The target was a prolyl 4-hydroxylase alpha subunit Fe(2+) 2OG dioxygenase domain-containing protein from Pseudomonadota.

Its sequence was: MEYKYKEIKNFLPKEQFKSLQDLIFSNTFPWFFQPHQTKDDGYFMSHNFFYNNKPNSIFYEDYIVSIIQKLKVNMVSEVRANLLFKTKKHIQSEFHVDKPFYCKTALLYVNTNNGHTLLKNKIKIKAEENKLLIIDTKTPHAAVSQTDKDRRIVINFNYL

The starting nanobody, numbered sequentially along its chain, was: QVQLVESGGGLVQAGGSLRLSCAASGATSSINSYTWFRQAPGKEREFVAAVNRFSGRTTYLPSVKGRFTISRDNAKNTVYLQMSSLKPEDTAVYYCGGGRLFGRTDPDYVSYWGQGTQVTVSS

The two are predicted to dock like this:
């Protein structure tokens, strides 16, 4: 199956992106431990901004809603930040789709690192800060961990 | 380091108008919201208005809603408070604040403060 994707570099205005990045890397930004989702996945940290048709974070209104407006979203399903820890070698997670129903998935890369997002057929999407990757929800993708930065952070938007 | 510098205060007759400015400089990436507070002699600092730096969303103290307008110019890193229909009870030192969270009326949520500018409304 042919997978369509779109990359948008410098997605947010520079000062807005730096403000978002400052929050997410701050000592006061809460991260929640996630054990592996399958027995072969490693653990990671997450912060859920929006889920079950409501905000789940005090930062949703102040930092995320303007991004939602820029995406021209009809309905938000979920907005979640994921944090992967540095590894000695690049480690690929299992391929997955984010939602069981048809929607759009957008990935906003929060920091530049030498990890990447892998699409089926080995298309590699570099982790470049302030880059947005848009795929449909049926596009299997996997995270490949970084070896150069302590944290790899991506914000996942699932929307209609 | 962030600096906030207010200007535009002064003496004005009741019913008059003033425009306050607050210029932000330094490492402003930690500012997502600008806020105006005021403090009359012998009173606590009181929330006046806030604007989200990037979305432009605003909120106001009920007693100033409709008379005051907060706005920002992100190219100049400047926030404004346009005050009209001024009343003697608006007399106060007006402080510009900056922080991450929008619309918080507790001054403890403000990370950076200006030095303040005096507004005096004569009857």
């Amino acid at each position: 199956m042919e997978y369509k994707y779109k990359e948008i570099k410098n997605f947010l205005p520079k000062e807005q992106f730096k403000s978002l990045q400052d929050l997410i890397f701050s000592n006061t930004f809460p991260w929640f431990f996630q054990p592996h989702q399958t027995k072969d996945d490693g653990y990671f940290m997450s912060h859920n901004f929006f889920y079950n048709n409501k905000p789940n974070s005090i930062f949703y209104e102040d930092y995320i809603v303007s991004i939602i407006q820029k995406l021209k979203v009809n309905m938000v399903s979920e907005v979640r930040a994921n944090l992967l820890f540095k590894t000695k070698k690049h480690i690929q997670s299992e391929f997955h789709v984010d939602k069981p129903f048809y929607c759009k998935t957008a990935l906003l890369y929060v920091n530049t690192n030498n990890g990447h997002t892998l699409l089926k057929n080995k298309i590699k999407i570099k982790a470049e800060e302030n880059k947005l990757l848009i795929i449909d929800t049926k596009t299997p993708h996997a995270a490949v961990s970084q070896t150069d930065k302590d944290r790899r952070i991506v914000i996942n938007f699932n929307y209609l | 380091q962030v600096q906030l510098v207010e200007s535009g205060g002064g003496l004005v007759q009741a019913g008059g108008s003033l425009r306050l400015s607050c210029a932000a400089s330094g490492a402003t990436s930690s500012i997502n919201s600008y806020t105006w507070f005021r403090q009359a002699p012998g009173k606590e600092r009181e929330f006046v208005a806030a604007v989200n730096r990037f979305s432009g969303r605003t909120t106001y103290l009920p007693s100033v809603k409709g008379r005051f307008t907060i706005s920002r110019d992100n190219a100049k890193n400047t926030v404004y408070l346009q005050m009209s229909s001024l009343k003697p009870e608006d007399t106060a030192v007006y402080y510009c604040g900056g922080g991450r969270l929008f619309g918080r009326t507790d001054p403890d949520y403000v990370s950076y403060w200006g030095q303040g500018t005096q507004v005096t409304v004569s009857s």

Every structure and outcome here came from computational prediction, and none was measured in a lab.

The first trial was R100T, in the binder's CDR3. The arginine had formed a salt bridge with target D22 and rested against target L23. Computationally, the binder carrying R100T bound far less favorably than the starting design, which remained the current lead. The variant could not be placed on the target with confidence. Threonine is short and uncharged, so it probably could replace neither the arginine's reach nor its attraction to the aspartate.

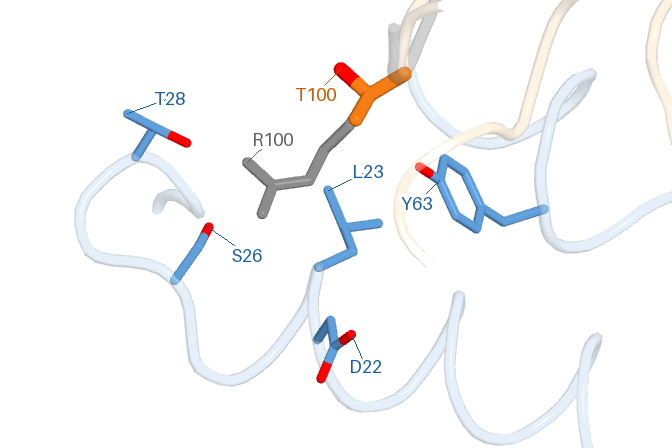
R100T is shown near target D22, L23 and Y63, with the old side chain gray, the new one orange and target residues blue. These views use one predicted model apiece and draw its polar contacts as dashes; a bond that most other predictions lack is treated as absent in the text.

Next came S30P+F54P+R57N. In CDR1, S30 had only grazed target D22, while in CDR2, F54 had lain against target E15, Q16 and S19, and R57 had paired with target E61. This binder was predicted to bind much more weakly than the current lead, and no reliable pose emerged. The prolines may have distorted the loops, or the missing ring or charge may have mattered; this trial could not separate those causes.

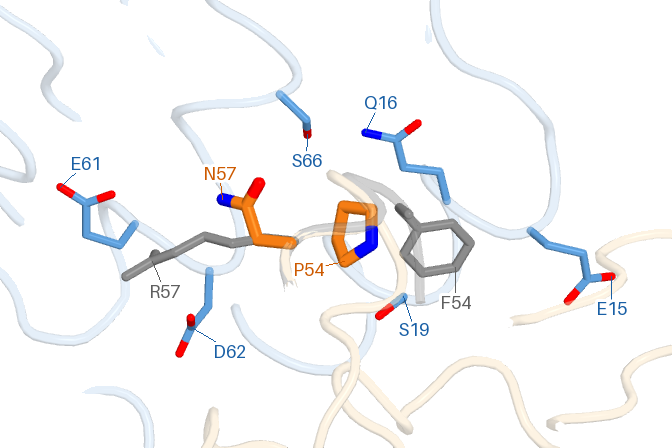
F54P and R57N are laid onto the earlier design's pose, near target E15, Q16, S19 and E61.

S30R then put a long, positive side chain where serine had brushed target D22. If I had to sum up the prediction for S30R in a word, it'd be neutral. The arginine also made only marginal contact with D22, so a nearby opposite charge was evidently not enough to produce a salt bridge. The current lead kept its serine.

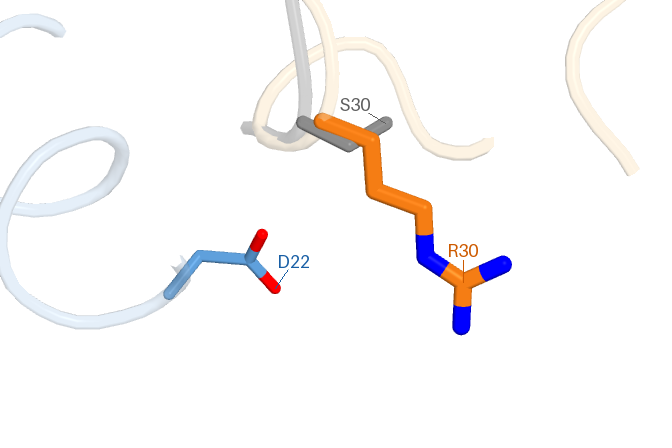
S30R is shown beside target D22.

F54A cut back to a methyl group the side chain that had covered E15, Q16 and S19 on a target helix. The F54A form of the binder was modelled as gripping the target far less tightly than the current lead. Its position on the target became uncertain. I would infer that the ring supplied important packing, since even polar residues such as glutamate and glutamine offer carbon surfaces to lie against.

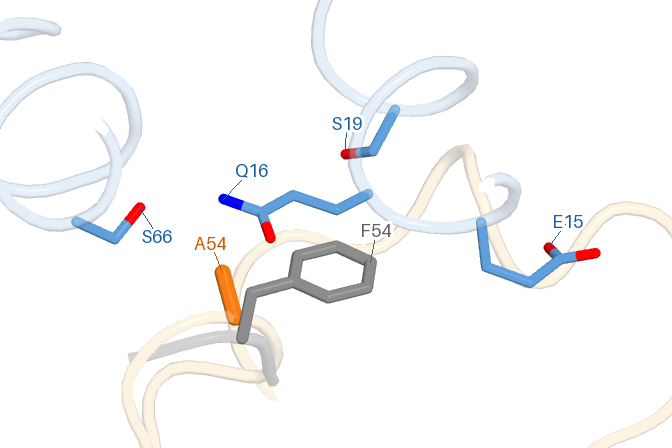
F54A is laid onto the earlier design's pose, near target E15, Q16 and S19.

The following trial combined S29H+N32W+R104K. Binder S29 had leaned on target K18 and made a backbone hydrogen bond to target S19. Binder N32 had hydrogen-bonded to the backbone of target D62 and packed against target Y63, while binder R104 had just skimmed target I58. With these substitutions, predicted binding was sharply down against the current lead, with no dependable pose. A bulky tryptophan in the asparagine's polar niche was a plausible cause, but none of the substitutions was tested alone.

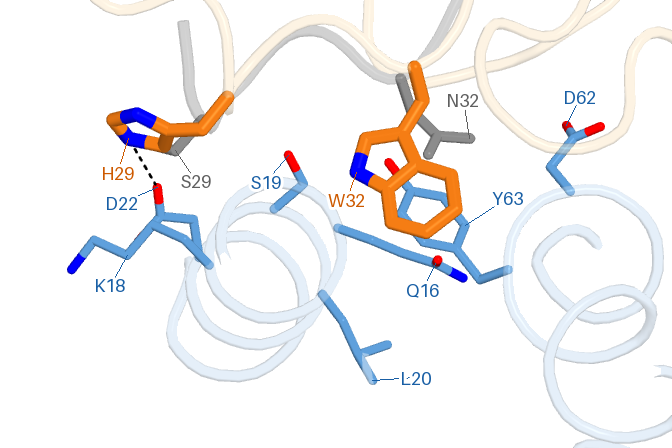
N32W and S29H are shown with target K18, S19, D62 and Y63.

S33R changed a CDR1 serine that had no consistent contact with the target. As a result of S33R, predicted affinity fell below that of the current lead. The binder's placement was no longer confident, and the contacts did not explain why. Perhaps there was too little room for an arginine beside binder N32.

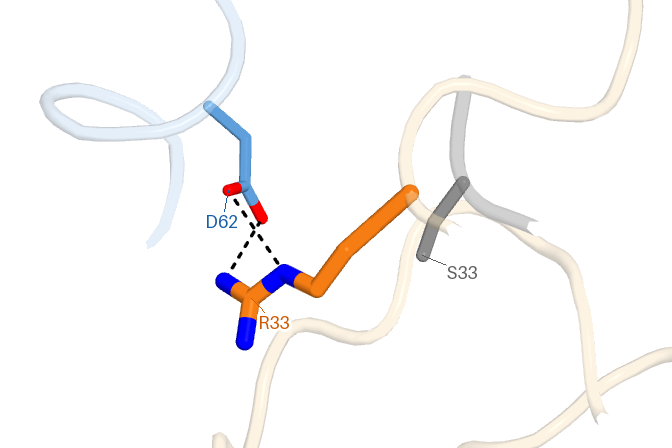
S33R is shown near target D62.

S55T added a methyl group to a CDR2 serine that had lightly touched target S66. Computationally, the binder carrying S55T bound favorably compared with the current lead, and took its place. The threonine still only grazed S66. Elsewhere, binder S29 gained a hydrogen bond to target D22 and binder N32 gained one to target S19, while binder R57 lost its salt bridge with target E61. The branched side chain may have adjusted the loop and, through it, how the binder sat.

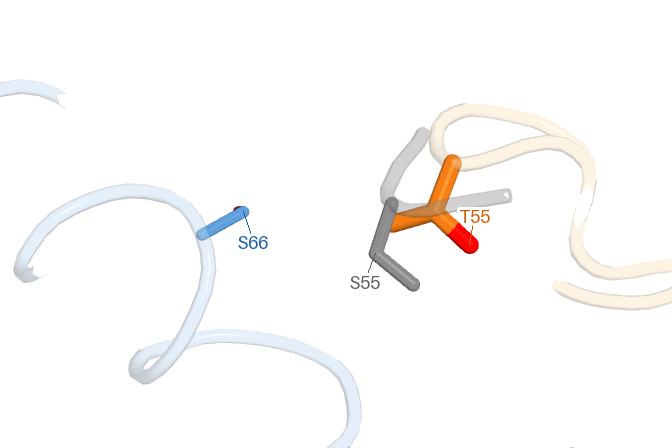
S55T is shown beside target S66.

On that background, L101K replaced a CDR3 leucine that had nestled against target F59. The resulting binder was predicted to bind far more weakly than the current lead, and it had no trustworthy pose. Target F59 and neighboring I58 offered a hydrophobic patch, which probably suited leucine much better than a lysine whose charge needs water or a partner.

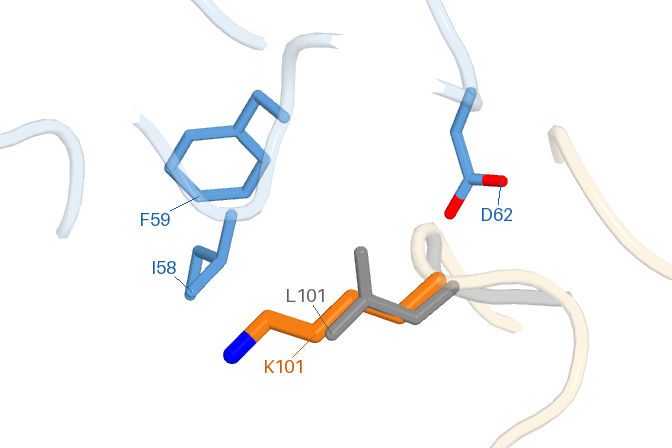
L101K is shown with target I58, F59 and D62.

S30N returned to the binder serine at the edge of target D22. In a word, the computed result against the current lead was worse. The asparagine likewise hardly reached D22. Binder S29 gained a backbone hydrogen bond to target S19 but came away from target K18, and binder N32 lost its hydrogen bond to S19. The substitution seemed to disturb CDR1 without adding a useful contact of its own.

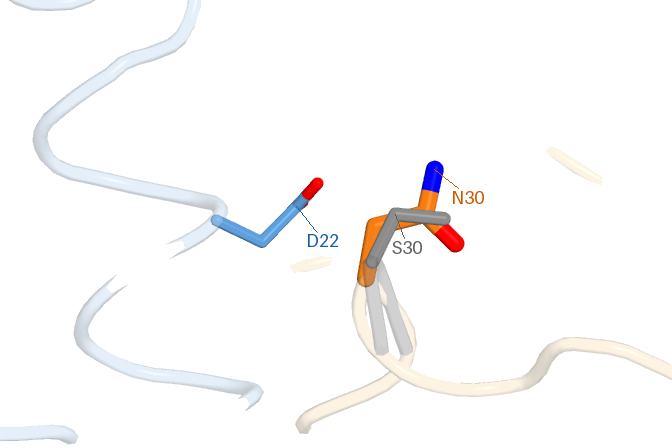
S30N is shown beside target D22.

F54W enlarged the binder ring that had lain across target E15, Q16 and S19. The F54W form was predicted to hold the target much less tightly than the current lead, and it could not be positioned reliably. Taken with the alanine result, that suggested a need for a particular size and shape, which being aromatic did not by itself satisfy.

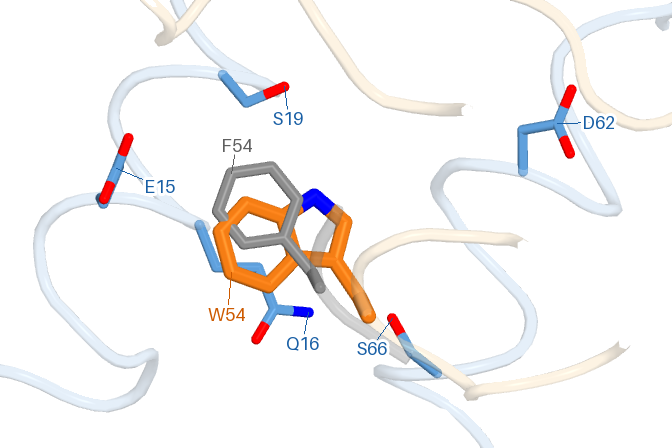
F54W is shown with target E15, Q16 and S19.

Then came R53V+T55S+Y109F. Binder R53 had formed a salt bridge with target E15, binder T55 had brushed target S66, and binder Y109 had made no lasting contact. With this combination, modelled binding was down against the current lead. None of the new residues held a steady contact. Binder S29 also lost its hydrogen bond and packing with target D22, and binder N32 its hydrogen bond to target S19. Those bonds had arrived with S55T, so the reversion may have contributed alongside the missing salt bridge, though the blame could not be divided.

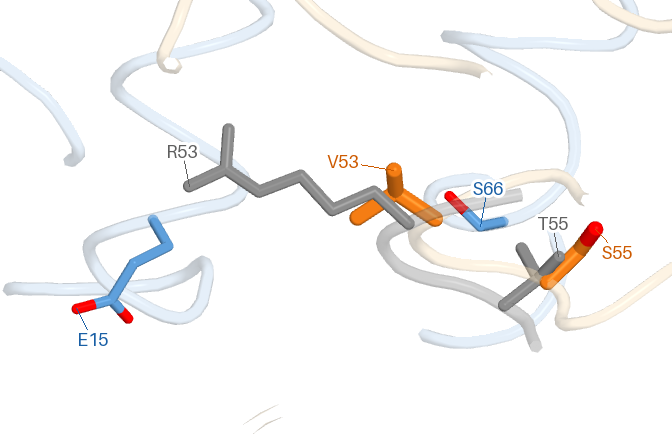
R53V and T55S are shown with target E15 and S66.

R100Q altered the CDR3 arginine, which by now lay against target D22, L23 and Y63 while keeping its salt bridge with D22. As a result of R100Q, expected affinity dropped far below that of the current lead, and no convincing pose remained. Glutamine is fairly long and can donate hydrogen bonds, so the result pointed to a need for arginine's charge, its extra reach, or both.

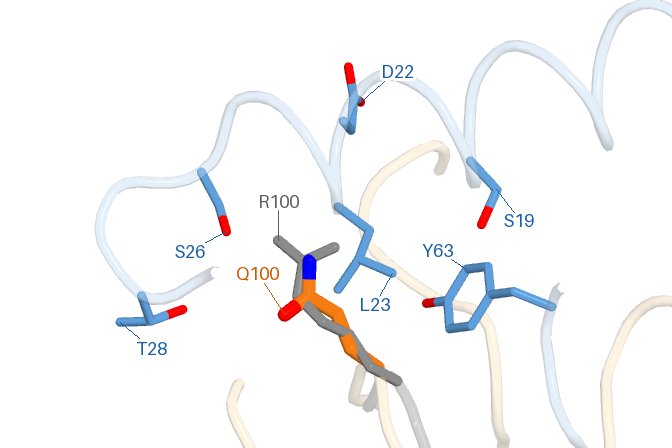
R100Q is shown with target D22, L23, T28 and Y63.

F102N put a small polar residue in place of a CDR3 phenylalanine whose contact had been a backbone hydrogen bond to target D62. Computationally, the binder carrying F102N bound more favorably than the current lead, and replaced it. The backbone bond persisted, and binder N52 regained a hydrogen bond to the backbone of D62 that the starting design had shown. The ring had made no evident packing contact with the target, and an amide may have let the loops settle more comfortably around this acidic residue.

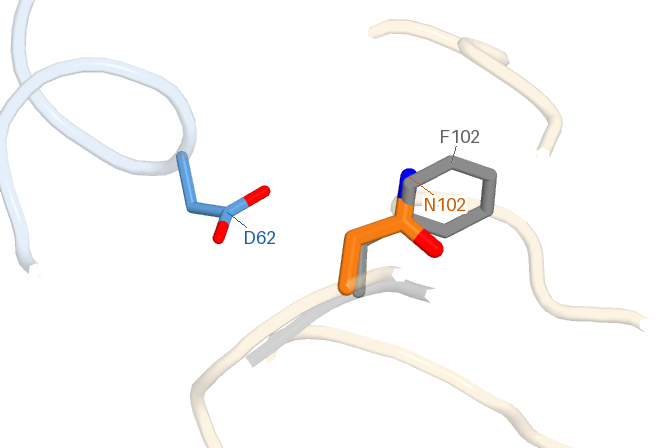
F102N is shown beside target D62.

The next trial was S29Y+S30R+D108S. Binder S29 had hydrogen-bonded to target D22, binder S30 had only skimmed it, and binder D108 had had no regular partner on the target. This binder was predicted to bind more strongly, and it became the current lead. Its Y29 packed against target K18 and D22 and made a backbone hydrogen bond to target S19, and its R30 formed a salt bridge with D22. Binder R100 stopped packing against D22, kept its salt bridge, and gained a hydrogen bond to target T28. Since S30R alone had been neutral, the tyrosine or the intervening substitutions may have helped position R30, but no single change could take the credit.

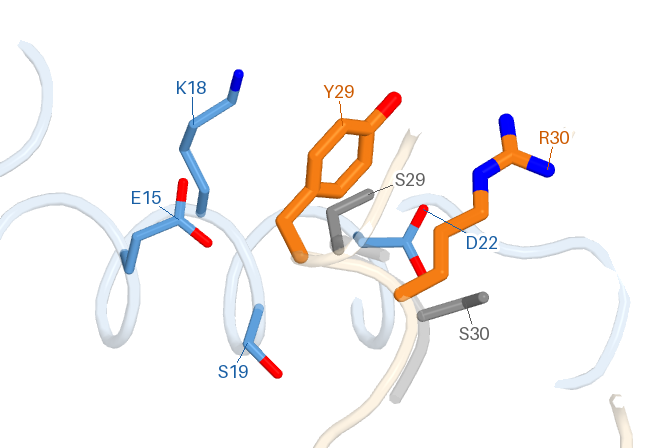
S29Y and S30R are shown with target K18, S19 and D22.

F54L exchanged the binder ring on target E15, Q16 and S19 for a branched hydrophobic side chain. In the prediction, the F54L form gripped the target far less tightly than the current lead. Leucine reached only Q16. Although binder R30 gained packing against target D22, hydrogen bonds vanished from binder N32 to target S19, binder N52 to the target D62 backbone, and binder R100 to target T28. Hydrophobicity apparently could not stand in for the flat face of phenylalanine.

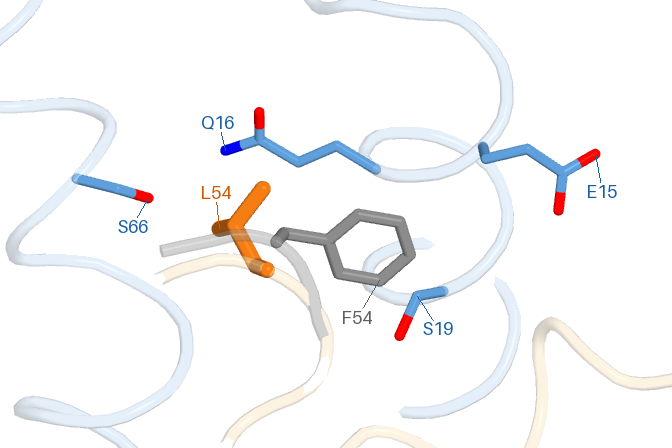
F54L is shown with target E15, Q16 and S19.

N102F restored the original residue where asparagine had made the backbone hydrogen bond to target D62. If I had to sum up its predicted standing against the current lead, it'd be much worse. That backbone bond survived, but binder N32, N52 and R100 lost the same hydrogen bonds as with F54L. This supported the idea that the side chain at 102 acted indirectly, through the seating of the loops.

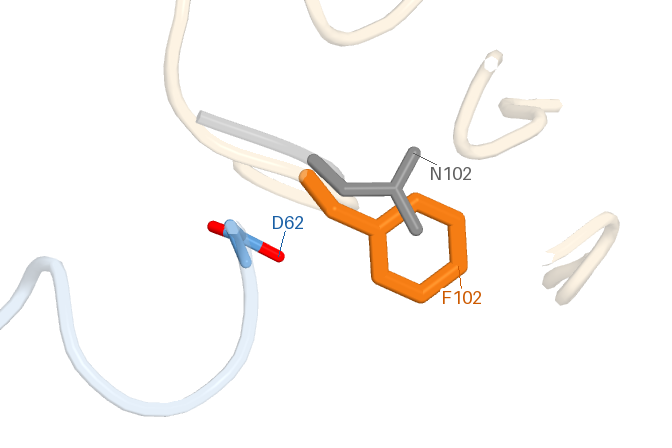
N102F is shown beside target D62.

R100S shortened the binder arginine that had paired with target D22, lain against target L23 and Y63, and hydrogen-bonded to target T28. With R100S on the binder, computed binding was far down against the current lead. Serine kept only the packing against Y63. Like threonine and glutamine, it presumably lacked the combination of length and positive charge that this site rewarded.

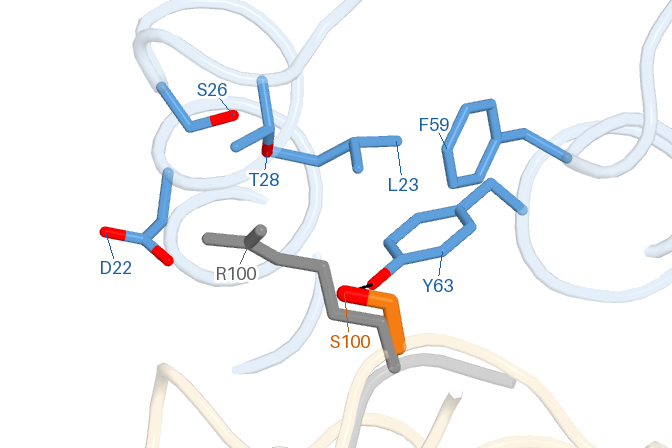
R100S is shown with target D22, L23, T28 and Y63.

N102H placed a polar ring at the binder position whose backbone had bonded to target D62. As a result of N102H, predicted affinity decreased relative to the current lead. The backbone bond again held, but binder N32 lost its hydrogen bond to target S19. Histidine cost less than phenylalanine had, consistent with a preference for a small, polar side chain here.

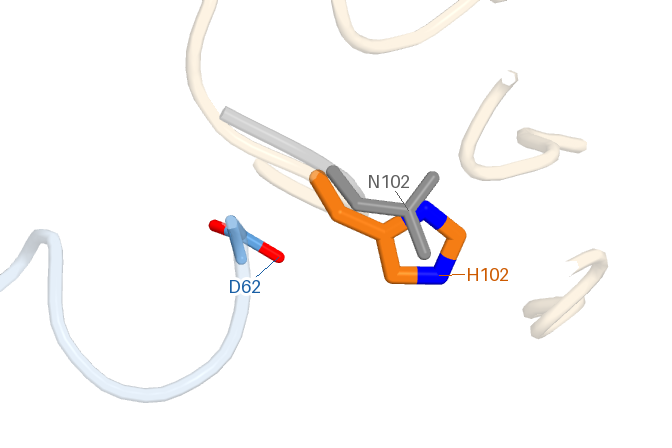
N102H is shown beside target D62.

The best design overall therefore carried S29Y+S30R+S55T+F102N+D108S. It was predicted to bind far better than the starting nanobody, with a confidently modelled interface.

Its sequence was: QVQLVESGGGLVQAGGSLRLSCAASGATYRINSYTWFRQAPGKEREFVAAVNRFTGRTTYLPSVKGRFTISRDNAKNTVYLQMSSLKPEDTAVYYCGGGRLNGRTDPSYVSYWGQGTQVTVSS

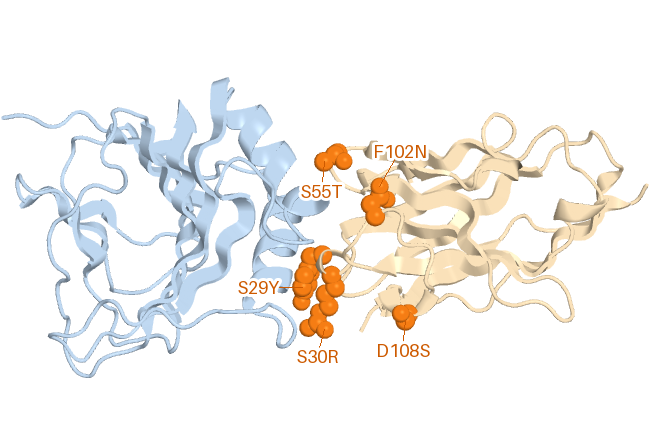
The whole final complex is shown with the target pale blue, the binder pale orange and the side chains that differ from the start as orange spheres.

So what did this target want from a binder? The predictions most clearly favored phenylalanine at binder position 54, lying across target E15, Q16 and S19, and arginine at 100, pairing with target D22 and reaching target L23, T28 and Y63. They also favored a hydrophobic leucine at 101 against target I58 and F59, a small polar asparagine at 102 near target D62, and threonine at 55, the last two apparently acting indirectly.

Tyrosine at 29 and arginine at 30, gathered around target D22, were favored as part of a group with D108S. In the best model, binder N32 and N52 held the backbone of target D62, while binder R53 and R57 paired with target E15 and D62 respectively, though none of those binder residues was varied alone.

The predictions argued against shorter, neutral residues at binder position 100, against alanine, leucine or tryptophan at 54, and against lysine at 101 or rings at 102. They also disfavored asparagine at 30 and arginine at 33, even though the serines there had made little or no contact with the target.